The target is a glutaredoxin family protein from Weissella viridescens, possibly one domain of it, with the sequence: MEVTVYSKNNCGKCSFVKNNLKQFGVDFKEINVDEDDKERAKLNAKGISSMPYVEYEGGSFTGVDIIGLKAIKELANDL
The binder is a nanobody, numbered like the target by simple position along the chain, and its starting sequence is: QVQLQESGGGLVQPGGSLRLSCAASGSSISDYNMGWYRQPPGKQREWVATIFQDGDIVYADSVKGRFAISRDNAKNTVYLQMNDLKPEDTAVYYCNAFRDEAMSWGQGTQVTVSS

Computed backbone of the complex, before any changes:
């Protein structure tokens, strides 16, 4: 399962999401938009300006979305 | 570096209430995201609740509607109000503080829910 976490510097909500994924045993890619202007611009064009932004096989969410995190955990357990 | 000390644990009957406190020193909690975790007997530590610097709050499904996290920056203290307690809530409860990189933990306070 491929999970991507878009993050920014000094972001406690980003840390919360990453720590949850680590605790679930889920590998993820991190893209820090403060270090990647092209990726930031792509997200802004989609109307996504708040970090974290998480993409996975079952969908996507912004912020601290407990339902989304649970969905990722359940998908990881099925594999 | 922030230091954390939990208190308020104890023995309570099912359906009862407890209020945990987490006193911080060394730094202001206003600079941190604060949370509660718990470790039930023989199980791994599990997340309970978090209050972020901006005031947003999230809860684990198992405690939603029964527990309330709050912070008092003037007293440099975070609280966990636990209502309608169940035997399944029996655990050592840990306070946690974090920003980007550093996580700080308290030493824990025991909560036992038993008839």
């Amino acid at each position: 399962m491929e999970v991507t976490v878009y993050s920014k510097n000094n972001c406690g909500k980003c840390s919360f999401v990453k720590n949850n994924l680590k605790q679930f045993g889920v590998d993820f890619k991190e893209i820090n938009v403060d270090e990647d202007d092209k990726e930031r611009a792509k997200l802004n064009a989609k109307g996504i300006s708040s970090m974290p932004y998480v993409e996975y096989e079952g969908g996507s969410f912004t912020g601290v979305d407990i339902i989304g995190l649970k969905a990722i955990k359940e998908l990881a357990n099925d594999l | 570096q922030v230091q954390l000390q939990e208190s308020g644990g104890g023995l309570v009957q099912p359906g009862g209430s407890l209020r945990l406190s987490c006193a911080a020193s060394g730094s202001s909690i206003s600079d941190y995201n604060m949370g509660w975790y718990r470790q039930p007997p023989g199980k791994q530590r599990e997340w309970v609740a978090t209050i972020f610097q901006d005031g947003d709050i999230v809860y684990a499904d198992s405690v939603k509607g029964r527990f309330a996290i709050s912070r008092d920056n003037a007293k440099n203290t975070v609280y966990l109000q636990m209502n309608d307690l169940k035997p399944e809530d029996t655990a050592v409860y840990y306070c946690n503080a974090f920003r980007d990189e550093a996580m700080s933990w308290g030493q824990g306070t025991q909560v036992t829910v038993s008839s």
Every structure and every effect on binding described here is the output of a prediction model, not of a laboratory test.

The first design makes the swap Glu101 to Asp in CDR3, shortening an acidic side chain by one carbon. In the template, the starting nanobody, Glu101 has no steady contact with the target. Predicted binding is about the same, and the template stays as it was. Asp101 does gain a hydrogen bond to the target's Ser15 and a salt bridge with its Lys18, but why these bring no overall gain is not clear from the contacts.

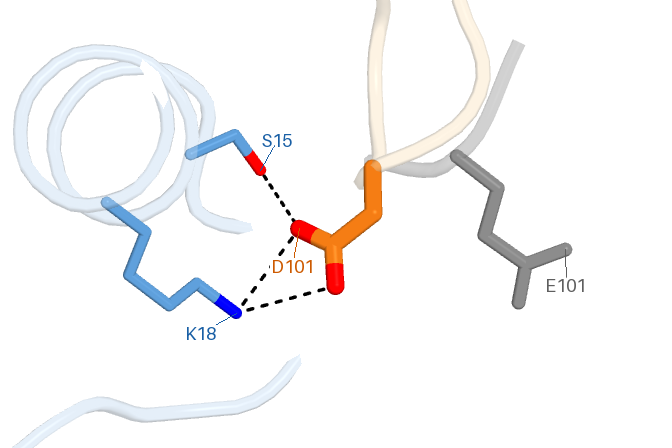
Close-up of Glu101 to Asp, with the old side chain in gray, the new one in orange and the target's Ser15 and Lys18 in blue. Here and below, any dashes link polar atoms that lie close in one sampled model; the text goes by what most predictions agree on, which may be fewer bonds.

The next design combines Phe52 to Leu in CDR2 with Asp100 to Gly in CDR3. Phe52 lies against the target's Lys13, Phe16 and Val64, while Asp100 rests on its Asn10. The pair is predicted to bind far worse, and the model no longer settles on a binding pose. Leucine lacks the aromatic ring and glycine has no side chain at all, so either loss could matter; this design cannot separate them.

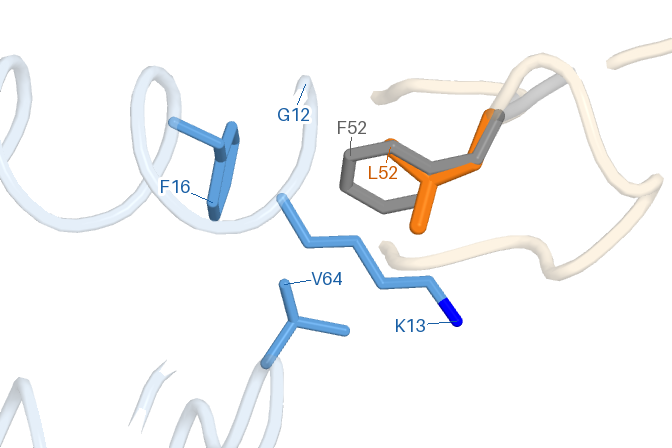
Close-up of Phe52 to Leu, laid onto the earlier design's pose, with the target's Gly12, Lys13, Phe16 and Val64.

Two neighbors in CDR3 change together in the following design: Phe98 to Pro and Arg99 to Met. Phe98 packs against the target's Gly12 and Ser15, and Arg99 only grazes the same two residues. In silico the double swap underperforms the template by a wide margin, again without a trustworthy pose. Proline removes an aromatic side chain and stiffens the loop, which probably hurts, though the share owed to Met99 is unknown.

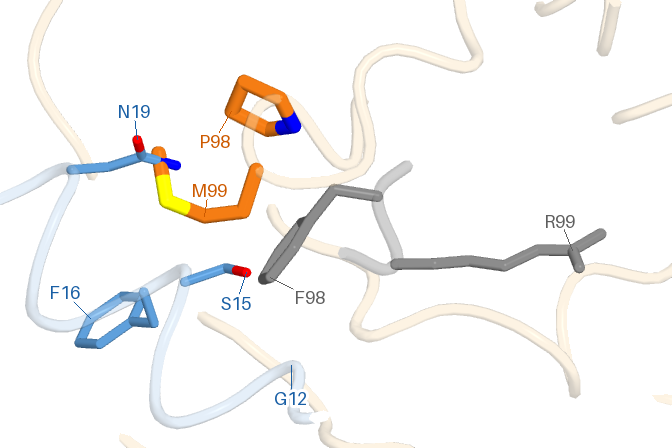
Close-up of Phe98 to Pro and Arg99 to Met, laid onto the earlier design's pose, with the target's Gly12, Ser15, Phe16 and Asn19.

Phe52 to Leu now stands alone, with Asp100 kept. The phenylalanine being replaced is the one that covers the target's Lys13, Phe16 and Val64. Computed binding goes down sharply, and the pose is lost. Leucine is still greasy, so hydrophobicity by itself seems not to be enough here; the larger, flat aromatic ring is probably what this patch needs.

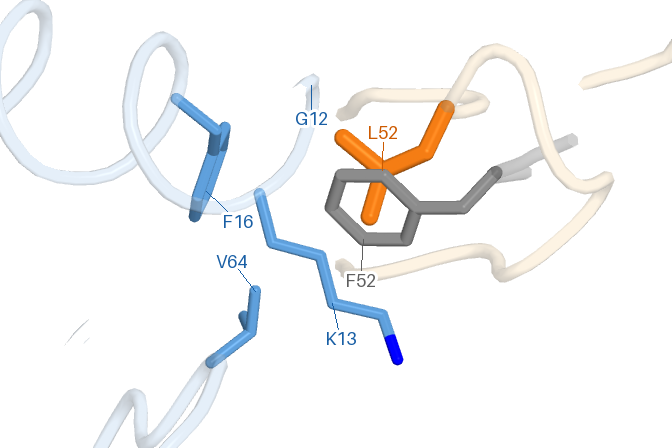
Close-up of Phe52 to Leu on its own, with the target's Gly12, Lys13, Phe16 and Val64.

Another design pairs Phe52 to Met with Asn33 to Asp in CDR1. Asn33 makes only slight contact with the target's Gly12, whereas Phe52 has the broad contacts already described. Predicted binding is far weaker, with no reliable pose. Methionine, like leucine, is hydrophobic but not aromatic, which may explain much of the drop, although the new charge at position 33 could contribute.

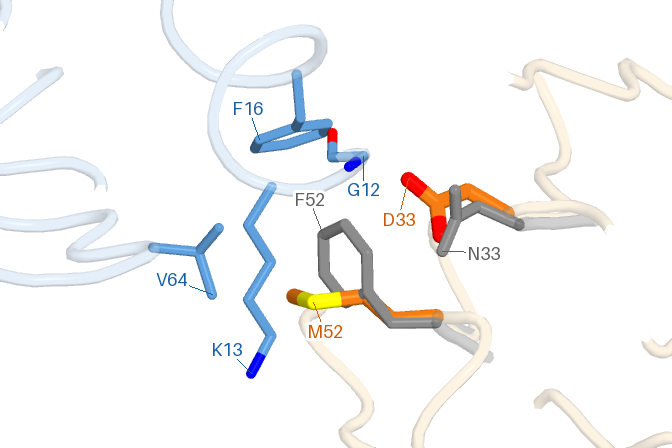
Close-up of Phe52 to Met and Asn33 to Asp, laid onto the earlier design's pose, with the target's Gly12, Lys13, Phe16 and Val64.

Asn33 to Gly tests the CDR1 position by itself, removing a side chain that lightly touches the target's Gly12. This design is predicted to bind worse than the template. Gly33 has no steady contact, and the effects spread into CDR2: Thr50 now packs on the target's Phe16, while Val58 no longer does. Glycine's added flexibility may let the neighboring loops shift.

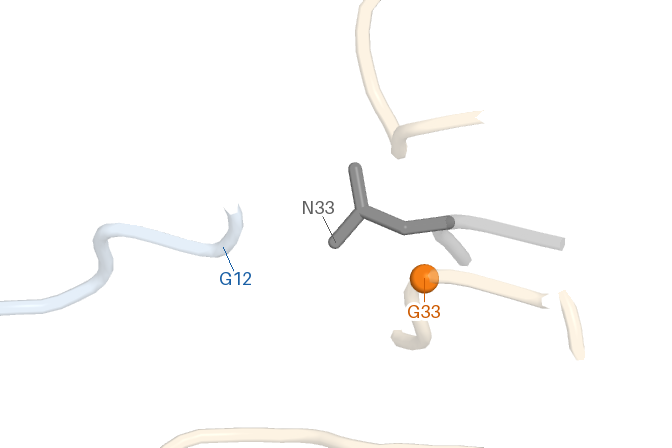
Close-up of Asn33 to Gly, with the target's Gly12.

Two acidic residues of CDR2 are exchanged at once, Asp54 to Lys and Asp56 to Glu. Both aspartates form salt bridges with the target's Lys13, and Asp56 also packs against it. The result underperforms in silico. Glu56 keeps its salt bridge, but Lys54 has no steady contact, Val58 comes away from Phe16 and Ile66, and Phe98 from Gly12; Met103 now packs on Asn19. A lysine facing the target's lysine likely repels it, though the two swaps are not separated.

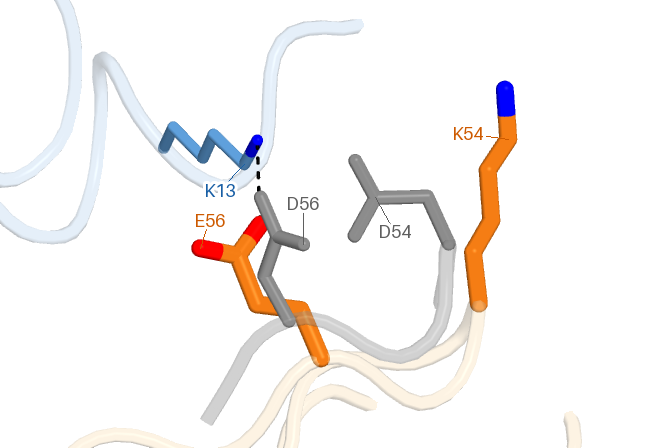
Close-up of Asp54 to Lys and Asp56 to Glu, with the target's Lys13.

In CDR3, Arg99 to Gln trades a long, charged side chain for a shorter, neutral one. Arg99 grazes the target's Gly12 and Ser15. Predicted binding hardly moves, so the template is kept. Gln99 makes similarly faint contact, now with Cys11 and Gly12, which suggests that the arginine's charge does little work here.

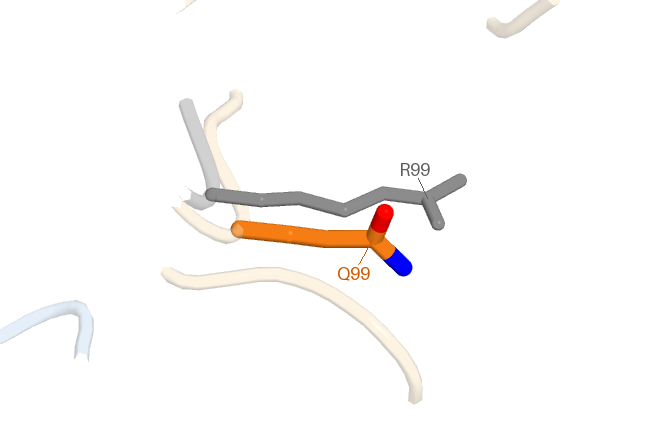
Close-up of Arg99 to Gln, where no target residue is close enough to be drawn.

The next pair is Val58 to Thr, at the end of CDR2, and Asp100 to Gly. Val58 sits against the target's Phe16, Val64 and Ile66; Asp100 packs on Asn10. Together they are predicted to bind worse, and the modelled pose is not dependable. Threonine is close to valine in size but brings a polar hydroxyl to a greasy patch, a plausible cost, but Gly100 may share the blame.

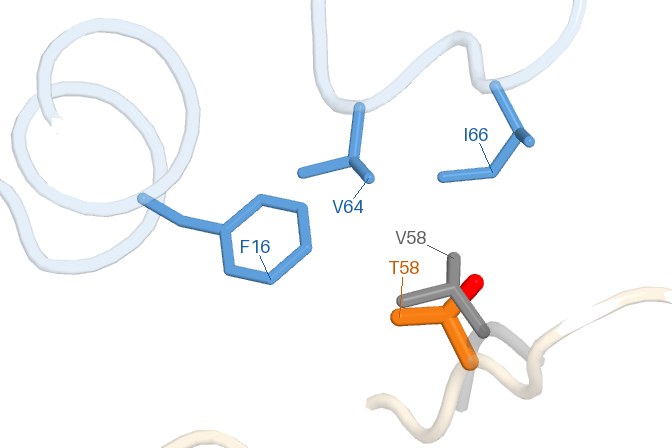
Close-up of Val58 to Thr, with the target's Phe16, Val64 and Ile66.

Asp56 to Arg reverses the charge on a CDR2 residue that packs against the target's Lys13 and forms a salt bridge with it. Computed binding falls a long way, and no clear pose remains. The simplest inference is repulsion: arginine and Lys13 are both positively charged.

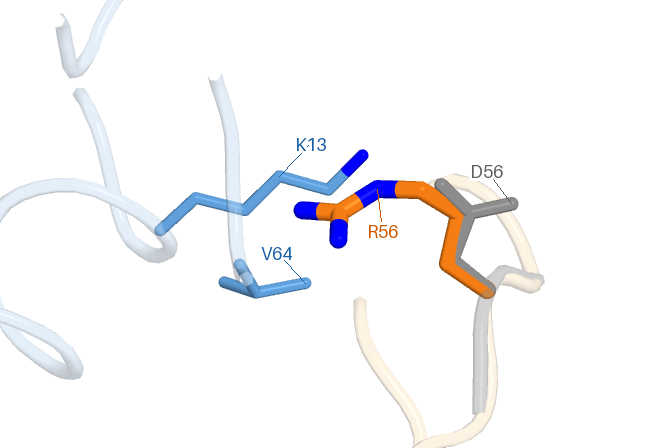
Close-up of Asp56 to Arg, laid onto the earlier design's pose, with the target's Lys13 and Val64.

Phe52 to Asp puts a small, charged side chain in place of the aromatic ring on Lys13, Phe16 and Val64. The design is predicted to bind far worse than the template, and its pose dissolves. A nearby lysine might have welcomed the acid, yet that attraction apparently does not make up for the lost hydrophobic cover.

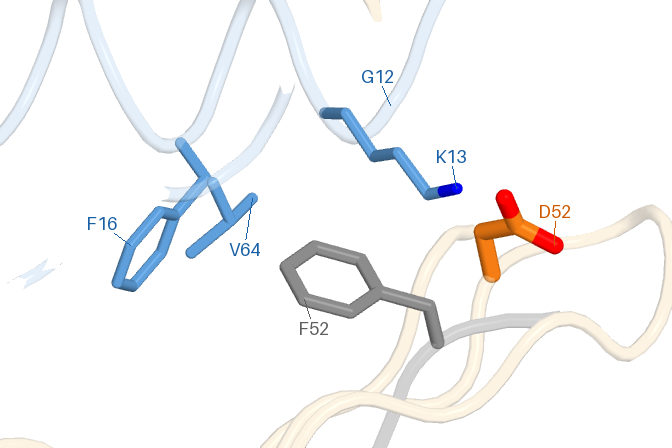
Close-up of Phe52 to Asp, with the target's Gly12, Lys13, Phe16 and Val64.

Val58 to Ala trims the side chain that rests on the target's Phe16, Val64 and Ile66. Predicted binding is much weaker, and the model finds no firm pose. Alanine is hydrophobic but small, so it probably leaves this patch underfilled.

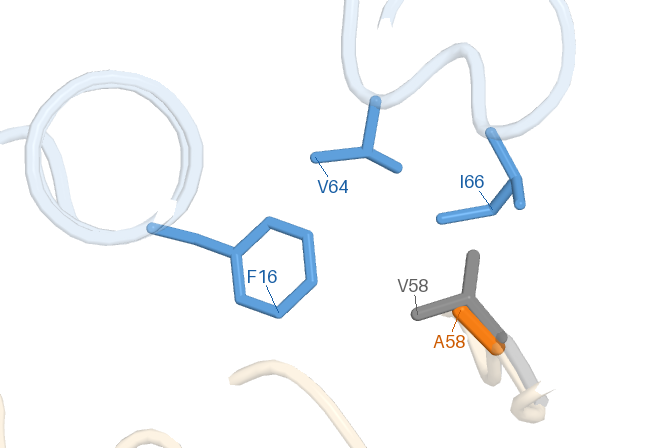
Close-up of Val58 to Ala, laid onto the earlier design's pose, with the target's Phe16, Val64 and Ile66.

Asp56 to Gln returns to the residue that packs on and pairs with Lys13, this time replacing its charge with a neutral amide. The swap outperforms the template in silico, so Gln56 is carried forward. Its side chain hydrogen-bonds to Lys13 and also to the backbone of the target's Val64, while Val58 loses its packing on Phe16. Being longer and able to both give and accept hydrogen bonds, glutamine can probably serve two partners where aspartate served one.

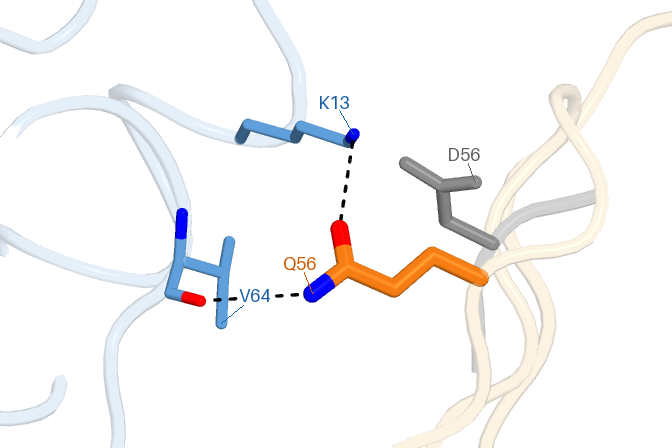
Close-up of Asp56 to Gln, with the target's Lys13 and Val64.

On this new template, Glu101 to Asp is combined with Met103 to Pro, also in CDR3. Glu101 now has a backbone hydrogen bond to the target's Ser15 and a salt bridge with Lys18, but lies near the like-charged Glu30; Met103 barely meets Asn19. The pair is predicted to bind better, and both swaps are kept. Asp101 holds the earlier bonds and adds a side-chain hydrogen bond to Ser15, while Pro103 has no steady contact. The shorter acid may sit better between Ser15 and Lys18, and proline may steady the loop, but the gain belongs to the pair.

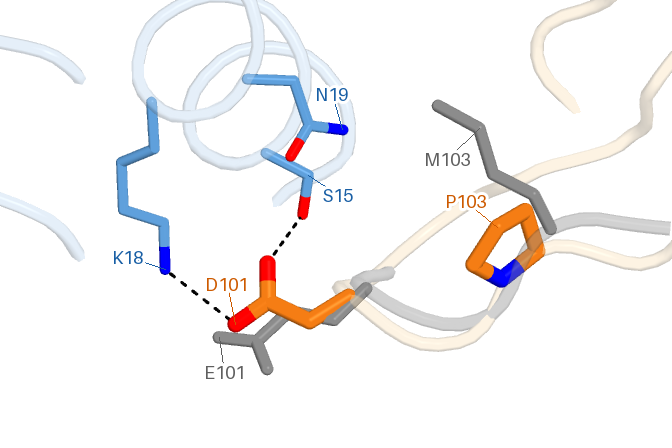
Close-up of Glu101 to Asp and Met103 to Pro, with the target's Ser15, Lys18 and Asn19.

The next design joins Gln56 to Asp, restoring the original residue, with Asp100 to Gly. Gln56 bonds to Lys13 and the Val64 backbone; Asp100 now offers a backbone hydrogen bond to Ser15. Predicted binding drops steeply, and the template stands. Asp56 regains its packing and salt bridge with Lys13, but Gly100 only brushes Ser15, and the backbone hydrogen bonds from Arg99 to Gly12 and from Asp101 to Ser15 disappear. Glycine's flexibility may loosen CDR3, though the two swaps remain entangled.

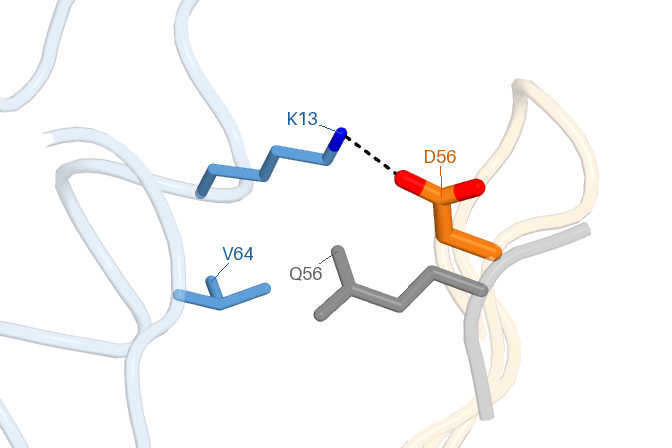
Close-up of Gln56 to Asp, with the target's Lys13 and Val64.

Thr50 to Val, at the start of CDR2, replaces a polar side chain that makes only marginal contact with the target's Phe16. Computed binding goes up, and Val50 joins the template. Val50 packs on Phe16, and the framework residue Trp47 gains a hydrogen bond to Asn20. A hydrophobic side chain is a natural match for the phenylalanine.

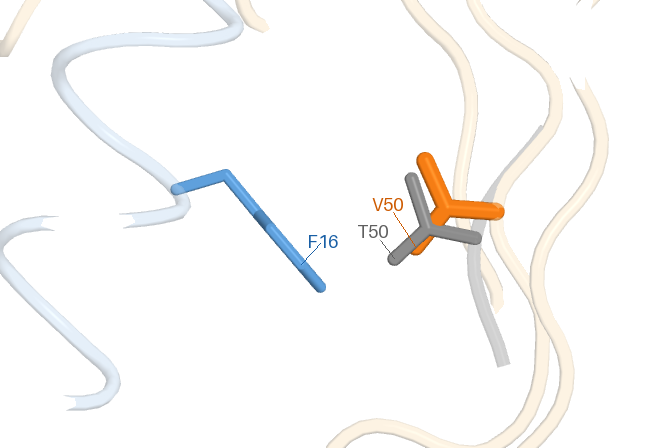
Close-up of Thr50 to Val, with the target's Phe16.

Asn33 to Thr revisits CDR1, where the asparagine lightly touches the target's Gly12 and Lys13. The design is predicted to bind worse, so Asn33 stays. Thr33 still grazes Gly12, and Phe52 and Phe98 gain packing on Gly12 and Ser15 respectively. Against that, Gln56 loses its bond to the Val64 backbone, Arg99 and Asp101 lose backbone bonds to Gly12 and Ser15, and Asp101 comes near Glu30. The direct contact changes too little to explain the result; the rearranged neighbors may.

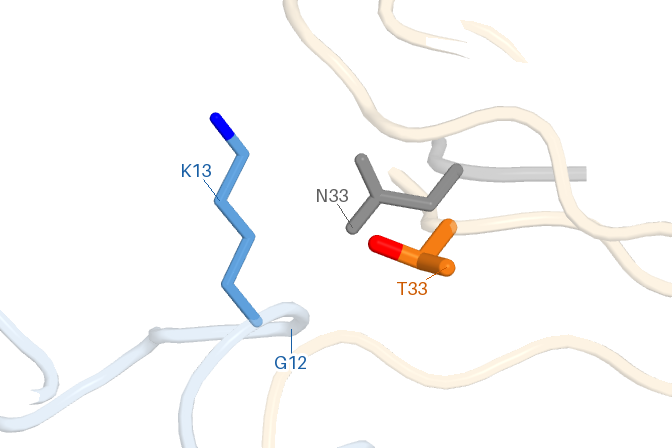
Close-up of Asn33 to Thr, with the target's Gly12 and Lys13.

The best design overall is therefore the one carrying Val50, Gln56, Asp101 and Pro103, predicted to bind far better than the starting nanobody: QVQLQESGGGLVQPGGSLRLSCAASGSSISDYNMGWYRQPPGKQREWVAVIFQDGQIVYADSVKGRFAISRDNAKNTVYLQMNDLKPEDTAVYYCNAFRDDAPSWGQGTQVTVSS

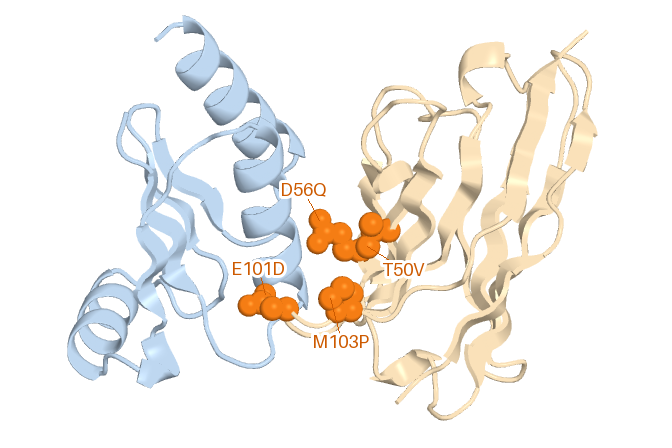
The whole final complex, with the target in pale blue, the binder in pale orange and the side chains that differ from the start as orange spheres.

What this target wants, as far as the predictions show, is a greasy CDR2 framed by well-placed polar groups. The modelled interface centers on the target's Phe16, Lys13, Val64 and Ile66. Position 52 favors phenylalanine: leucine and aspartate each fail alone, and methionine fails alongside another swap. Position 58 favors valine, since alanine is too small and threonine, tested only in a pair, also does worse. Position 50 favors valine over threonine, and Trp47, never varied, packs on Phe16 and Ile66.

Around Lys13, the predictions favor glutamine at position 56 over aspartate, and strongly disfavor arginine. Keeping Asp54 looks prudent, as its salt bridge persists in the final design and lysine there came with a loss. Asp61, also untested, pairs with Lys70. In CDR3, an acid at position 101 suits Ser15 and Lys18; aspartate made little difference alone at the start, but was part of a favorable pair later. Phe98 is best kept, and glycine at position 100 avoided, though both warnings rest on combined swaps. Position 99 tolerates glutamine. Asn33 touches the target only lightly, yet glycine and threonine both weaken predicted binding, so a small contact is no proof that a position is free to change.